Shaping a minibinder against a MutS-like N-terminal domain

The target is a DNA mismatch repair protein MutS-like N-terminal domain-containing protein, and the binder is a 69-residue miniprotein. All structures and binding effects here are computed, and experiments would be needed to confirm them.

Target sequence: MKIDEKLDLLNQYQGILLFREGLFLRAYNQSAYILNEILGQQLKLKFYQAAGARNQWIVKCGFPANKINERLPGAALTSFGYRIAGDFDLTDYGQWFGRRCLEENEMNEMAKADSESLLTTSRRRRSSRCI

Starting design: QYPYVLFAENPRTFSIMMDAVSEVLRERRERGLGADGFFEELTERYIRLLERQGYPDAAERVRRAARNQ

Structure prediction before any mutation:
């Protein structure tokens, strides 16, 4: 399933969607927010721009698929992975997402500037000059 | 100074808010803008997109929250 198709499903679903990707189940966007900020799953988050989705900012996290019953008992099986219906409190999601995307974007711009500087100004520092 | 005005009540309005984030960040990068004024611009973009996408009641709730900050 392509990333834009996953986002289309997320735009229509109330709850958590989990997508089977190899050995992992992946959660995107509001599903990643719910897992970490509401359900306390402590999964590593990645904020990035998806080339397959017109460079939109997205967030993802995941866990091994064989942990589904341990982490999320009662998840319903689907053709693409799992789902959990629910009316989760997403009041803070927009501010959380906007802040994190802004922070990630700023870090990417600083890393790009540093890399360009290193390519143009690489010099060894000489040992001491006494003042 | 980051008010709780960026909220959505259903999956479609969350998608619109996500689009607003992507649009504003792309445009500010093209203009060489930093972080100053980001959330103000994001809020205005989100309201505009909600209206254009057929969610005028949601747009008014966001606008009202922004005025009360």
């Amino acid at each position: 399933m392509k990333i834009d198709e996953k986002l289309d499903l997320l735009n229509q679903y109330q709850g958590i969607l989990l997508f089977r990707e190899g050995l992992f189940l992946r959660a995107y966007n509001q599903s990643a927010y719910i897992l970490n900020e509401i359900l306390g799953q402590q999964l590593k988050l990645k904020f990035y721009q998806a080339a397959g989705a017109r460079n939109q900012w997205i967030v993802k996290c995941g866990f091994p698929a064989n942990k589904i019953n341990e982490r999320l008992p009662g998840a319903a099986l689907t053709s693409f992975g799992y789902r959990i219906a629910g009316d989760f409190d997403l009041t803070d999601y927009g501010q959380w997402f906007g802040r994190r995307c802004l922070e990630e974007n700023e870090m990417n711009e600083m890393a790009k500037a540093d890399s360009e500087s290193l390519l143009t100004t690489s010099r060894r520092r000489r040992s001491s000059r006494c003042i | 100074q980051y008010p709780y005005v960026l909220f959505a009540e259903n999956p479609r309005t969350f998608s619109i808010m996500m689009d607003a984030v992507s649009e504003v960040l792309r445009e500010r990068r093209e203009r060489g803008l930093g972080a100053d004024g980001f959330f103000e611009e994001l809020t205005e973009r989100y309201i505009r997109l909600l209206e254009r996408q057929g969610y005028p009641d949601a747009a008014e709730r966001v606008r009202r929250a922004a005025r009360n900050q």

The binder's first helix lies along the target helix that carries Tyr93, Gly94, Phe97, Gly98, Cys101 and Leu102, and also reaches the target's Asn11 and Trp57. The binder's second helix adds Phe38 and Phe39 near target Gly98, while its N-terminal loop meets target Thr91, Gly94 and Gln95. Every trial mutates the binder and is compared with the reference, the best design so far.

Is predicted binding worse or better with D19A/L25K? Binder Asp19 grazes target Gln56, and Leu25 rests against the target's Trp57, Cys101 and Leu102.

Prediction: Worse. The variant finds no reliable placement. A charged lysine probably suits that hydrophobic patch poorly, though the two mutations are not separated.

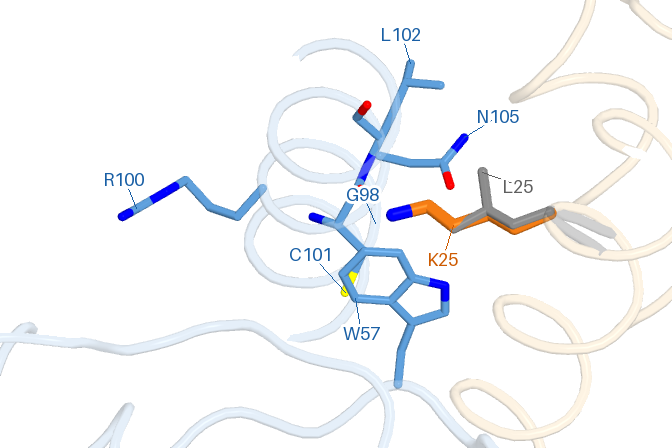
L25K overlaid on the reference pose near target Trp57, Cys101 and Leu102, with the old side chain gray, the new one orange and target residues blue. Throughout, dashed lines are the polar contacts of just the one model drawn; a bond that most other predictions lack is treated as absent in the text.

Is R12L/A35K expected to be a poorer binder than the reference? Binder Arg12 brushes target Asn11, and Ala35, in a loop, lightly touches target Leu102 and Glu106.

Prediction: Yes, a poorer binder, with no dependable pose. Such faint original contacts do not explain the loss.

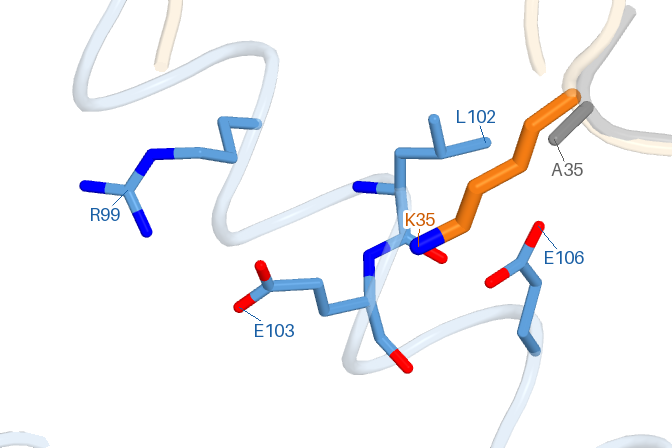
A35K overlaid on the reference pose near target Leu102 and Glu106.

What is the computed binding outcome of R12K/F39Y? Binder Arg12 is only just in reach of target Asn11, while Phe39 lies against target Gly98 and Arg99.

Prediction: A reduction. Both mutations are conservative, yet the binder's position becomes uncertain. Tyrosine's added hydroxyl may fit awkwardly, but the lysine could also be responsible.

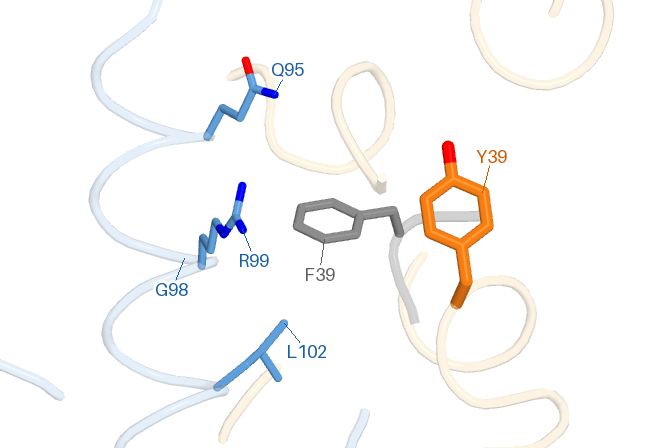
F39Y beside target Gly98, Arg99 and Leu102.

Is L6I/S22D predicted to enhance affinity, reduce it or be neutral? Binder Leu6 covers target Gly94, and Ser22 hydrogen-bonds to the backbone of target Trp57.

Prediction: Affinity-reducing, and no clear pose emerges. Aspartate may be unable to replace the serine's bond, although isoleucine's different branching could matter too.

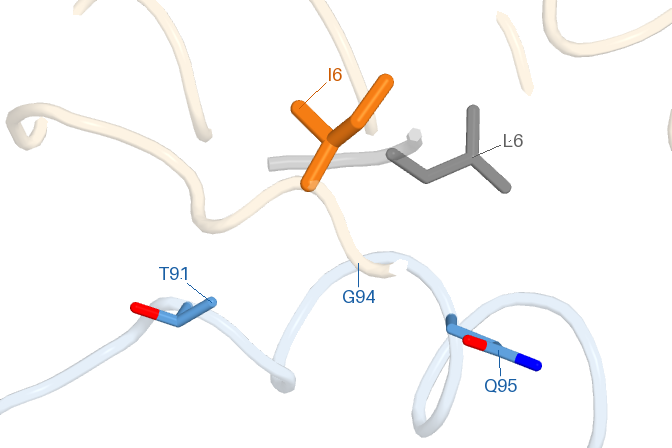
L6I overlaid on the reference pose near target Thr91, Gly94 and Gln95.

Does A35P leave modelled binding unchanged? Binder Ala35 sits in the loop before the second helix, skimming target Leu102 and Glu106.

Prediction: No, binding goes up. Pro35 makes firmer contact with both residues. Its ring probably supplies more nonpolar surface while stiffening the loop. This variant becomes the reference.

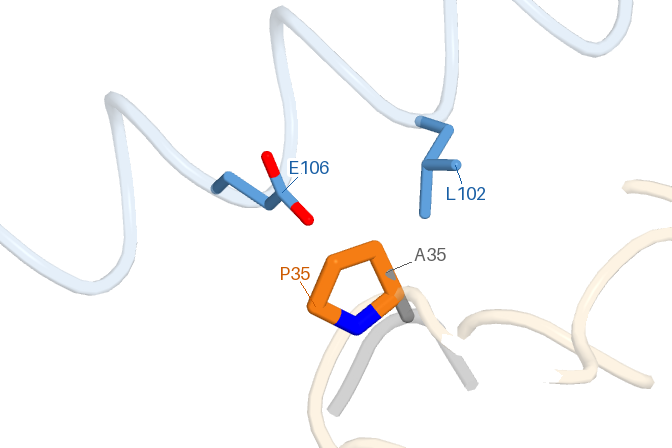
A35P beside target Leu102 and Glu106.

Does M17N/R29Y make predicted binding worse or better? Binder Met17 lies over target Tyr93 and Gly94, and Arg29 forms a salt bridge with target Glu109.

Prediction: Much worse, with no trustworthy pose. The pair gives up both a nonpolar contact and a charge pairing, and either loss might account for the drop.

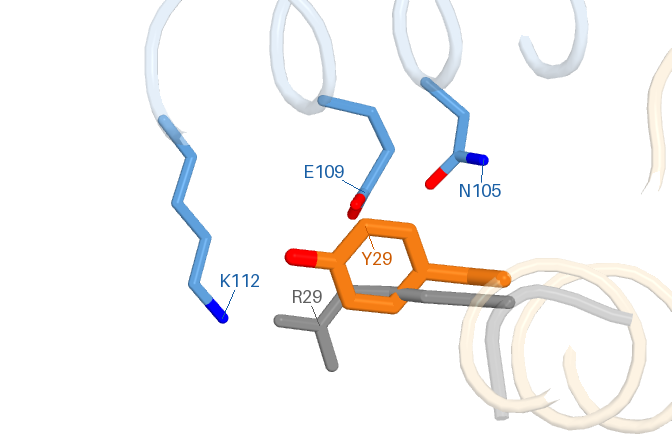
R29Y overlaid on the reference pose near target Asn105, Glu109 and Lys112.

Is M18L/S22F modelled as a poorer binder than the reference? Binder Met18 contacts target Asn29, Tyr93 and Phe97. Ser22 touches target Gln56 and bonds to the Trp57 backbone.

Prediction: Yes, a far poorer binder, and it cannot be placed reliably. Phenylalanine has no hydroxyl for the backbone bond and may crowd the site. Leucine's share is unknown.

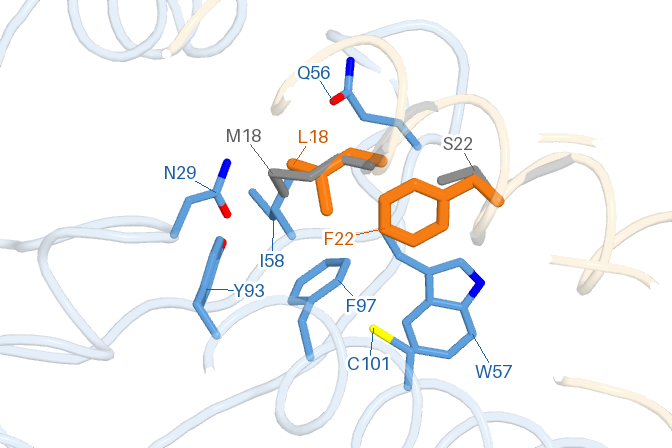
M18L and S22F overlaid on the reference pose near target Gln56, Trp57, Tyr93 and Phe97.

What is the expected binding outcome of P11Y/V21A? Binder Pro11, early in the first helix, meets target Asn11 and Gln12. Val21 sits against target Phe97, Gly98 and Cys101.

Prediction: No meaningful shift, but the binder adopts a different pose. Tyr11 hydrogen-bonds to target Arg54 and leans on Gln56, while Ala21 only grazes target Leu102 and Asn105. The new contacts may offset the lost ones, so this does not show that Val21 is dispensable in the original pose. The reference stays.

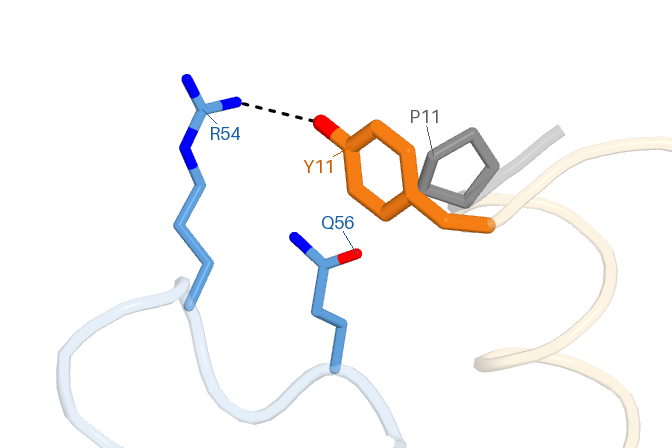
P11Y near target Arg54 and Gln56, with the old binder overlaid on the new pose.

Is P3L/D19T computed to be affinity-enhancing, affinity-reducing or affinity-neutral? The backbone of binder Pro3 hydrogen-bonds to target Gln95, and Asp19 brushes target Arg54 and Gln56.

Prediction: Strongly affinity-reducing, with no settled placement. Proline may hold the loop in shape for that bond, or the aspartate's charge may help near the arginine. This trial cannot tell which.

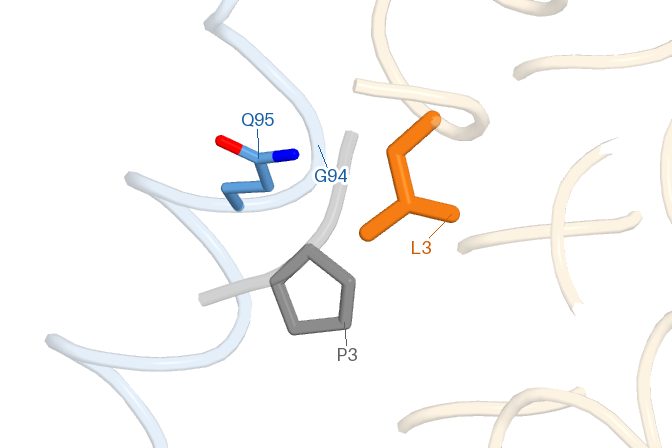
P3L overlaid on the reference pose near target Gly94 and Gln95.

Does P11N/F38S leave predicted binding unchanged? Binder Pro11 touches target Asn11 and Gln12, and Phe38 covers target Gly98 and Leu102.

Prediction: No, binding goes down sharply and the pose is unresolved. Glycine leaves room for a large ring to approach the target helix, and serine probably cannot fill that space. The proline mutation may contribute as well.

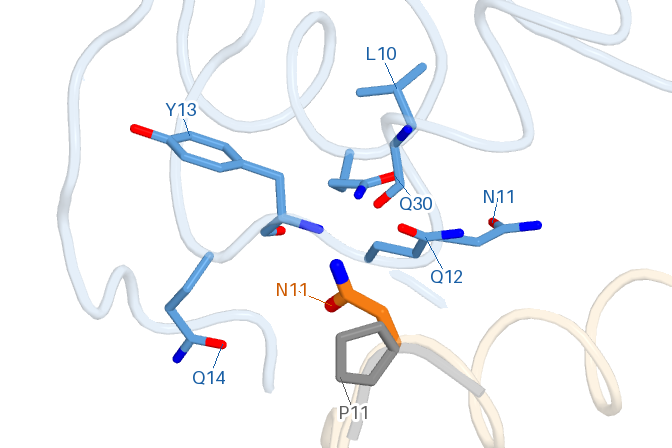
P11N overlaid on the reference pose near target Asn11, Gln12 and Tyr13.

Is modelled binding worse or better with L25H? Binder Leu25 nestles among the target's Trp57, Cys101, Leu102 and Asn105.

Prediction: Much worse, with no credible pose. Here a single mutation is responsible. The mostly hydrophobic patch appears to prefer leucine's aliphatic shape to a flat, polar ring, consistent with the earlier lysine variant.

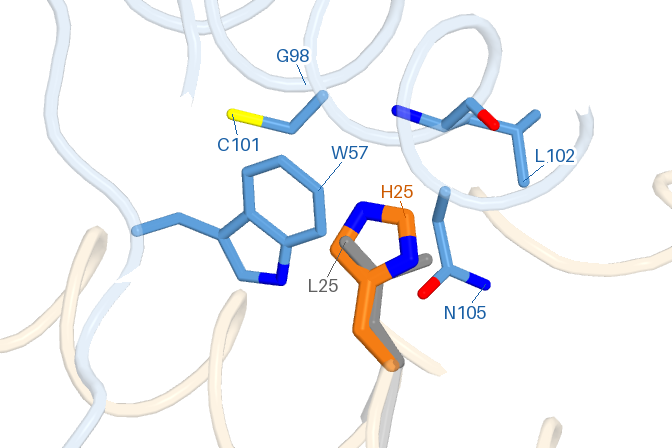
L25H overlaid on the reference pose near target Trp57, Cys101, Leu102 and Asn105.

Is Y4L/S22K predicted to bind more poorly than the reference? Binder Tyr4 rests on target Thr91, and Ser22 meets target Gln56 and bonds to the Trp57 backbone.

Prediction: Yes, a poorer binder, in a different pose. Leu4 now contacts target Gln56, and Lys22 contacts target Leu102. All three replacements of Ser22 so far accompany a loss, which suggests that its small hydroxyl side chain matters, although none is tested alone.

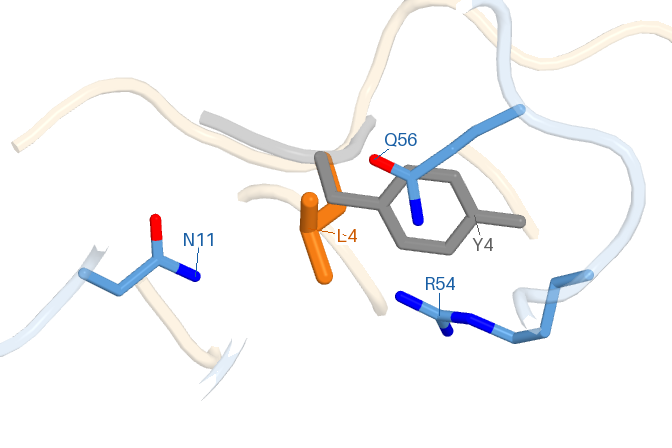
Y4L near target Asn11, Arg54 and Gln56, with the old binder overlaid on the new pose.

What is the predicted binding outcome of F7V/M18N? Binder Phe7 has no consistent target contact in the reference, while Met18 lies against target Asn29, Tyr93 and Phe97.

Prediction: A large improvement. Asn18 hydrogen-bonds to target Tyr93 and stays against both aromatic rings, and Val7 just reaches target Thr91. Binder Phe14 gains contact with target Gln30, while Met17 loses Tyr93. The new bond, which neither methionine nor leucine can donate, is a plausible cause, but the valine may share the credit. Both mutations enter the reference.

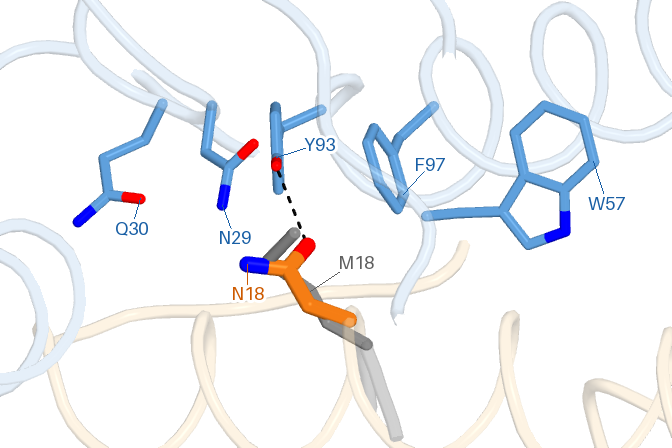
M18N among target Asn29, Tyr93 and Phe97.

Is F14A/N68Q expected to enhance affinity, reduce it or be neutral? Binder Phe14 touches target Gln30 and Leu90. Asn68, in the third helix, has no lasting contact with the target.

Prediction: Affinity-enhancing. Ala14 sits against target Tyr93, and binder Val7 settles onto target Thr91, though Pro11 loses target Gln12. Gln68 remains off the interface. Removing the bulky ring may let the helix seat more snugly, but the mutations are not tested apart. Both are carried forward.

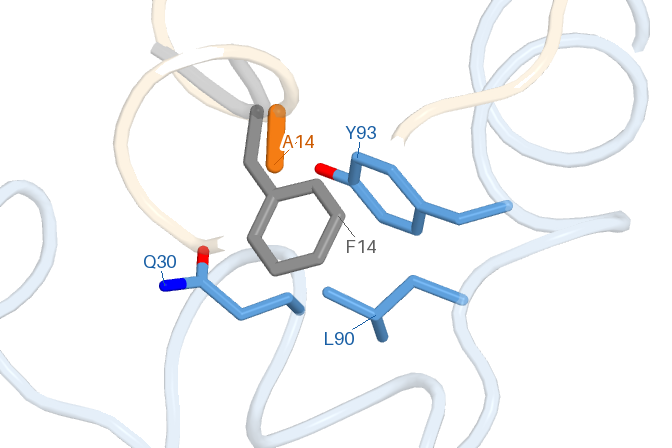
F14A near target Gln30, Leu90 and Tyr93.

Does F39Y/L42E leave computed binding unchanged? In the binder's second helix, Phe39 lies against target Gly98 and Arg99, and Leu42 skims Gly98.

Prediction: No, binding goes down a great deal. Tyr39 shifts to target Leu102, Glu42 still only grazes Gly98, and binder Phe38 loses Gly98. New backbone hydrogen bonds, from binder Tyr4 to target Gln95 and from binder Ala8 to target Thr91, do not compensate, nor does Ala8's contact with target Tyr93. Added polarity probably disturbs the nonpolar face over the glycine, in keeping with the earlier F39Y variant.

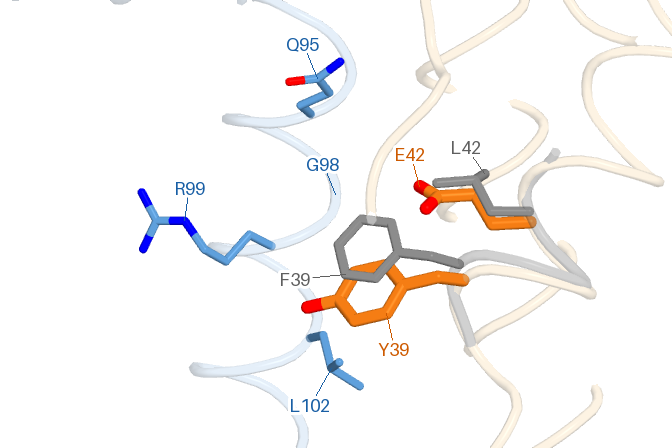
F39Y and L42E near target Gly98, Arg99 and Leu102.

Is expected binding worse or better with L25Y/R29Y? Binder Leu25 contacts target Trp57, Cys101, Leu102 and Asn105, while Arg29 now only brushes target Glu109.

Prediction: Much worse, and no convincing pose is found. Tyrosine is probably too large and polar for the leucine's site, though R29Y also appears in an earlier loss and may contribute.

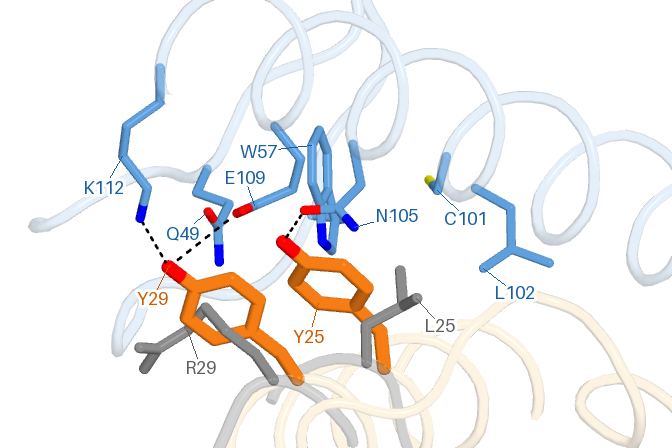
L25Y and R29Y near target Trp57, Leu102, Asn105 and Glu109.

The best design overall carries F7V/F14A/M18N/A35P/N68Q. It is predicted to bind far better than the starting design, and its modelled interface is confident.

Final design: QYPYVLVAENPRTASIMNDAVSEVLRERRERGLGPDGFFEELTERYIRLLERQGYPDAAERVRRAARQQ

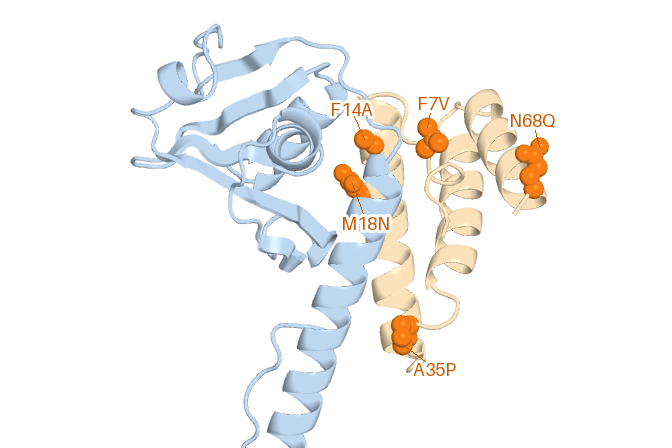
The whole final complex, with the target pale blue, the binder pale orange and the side chains that differ from the start as orange spheres.

The predictions favor a nonpolar face along the target helix. Binder Met17 covers target Gly94, Val21 meets target Phe97, Gly98 and Cys101, and Phe38 and Phe39 flank target Gly98. Binder position 25 appears to need a leucine-like side chain beside target Trp57 and Leu102, and proline at binder position 35 helps at target Leu102 and Glu106.

Around this face, the predictions favor small hydrogen-bonding residues on the binder: Ser15 for target Asn11, Asn18 for target Tyr93 and Ser22 for the target's Trp57 backbone. Compact binder residues, Val7 and Ala14, suit the region around target Thr91 and Tyr93, although each arrives with another mutation.

The predictions argue against charged or polar aromatic side chains at binder position 25. More tentatively, since these come from paired mutations, they also argue against bulk or charge at 22, added polarity at 38, 39 and 42, and tyrosine at 29.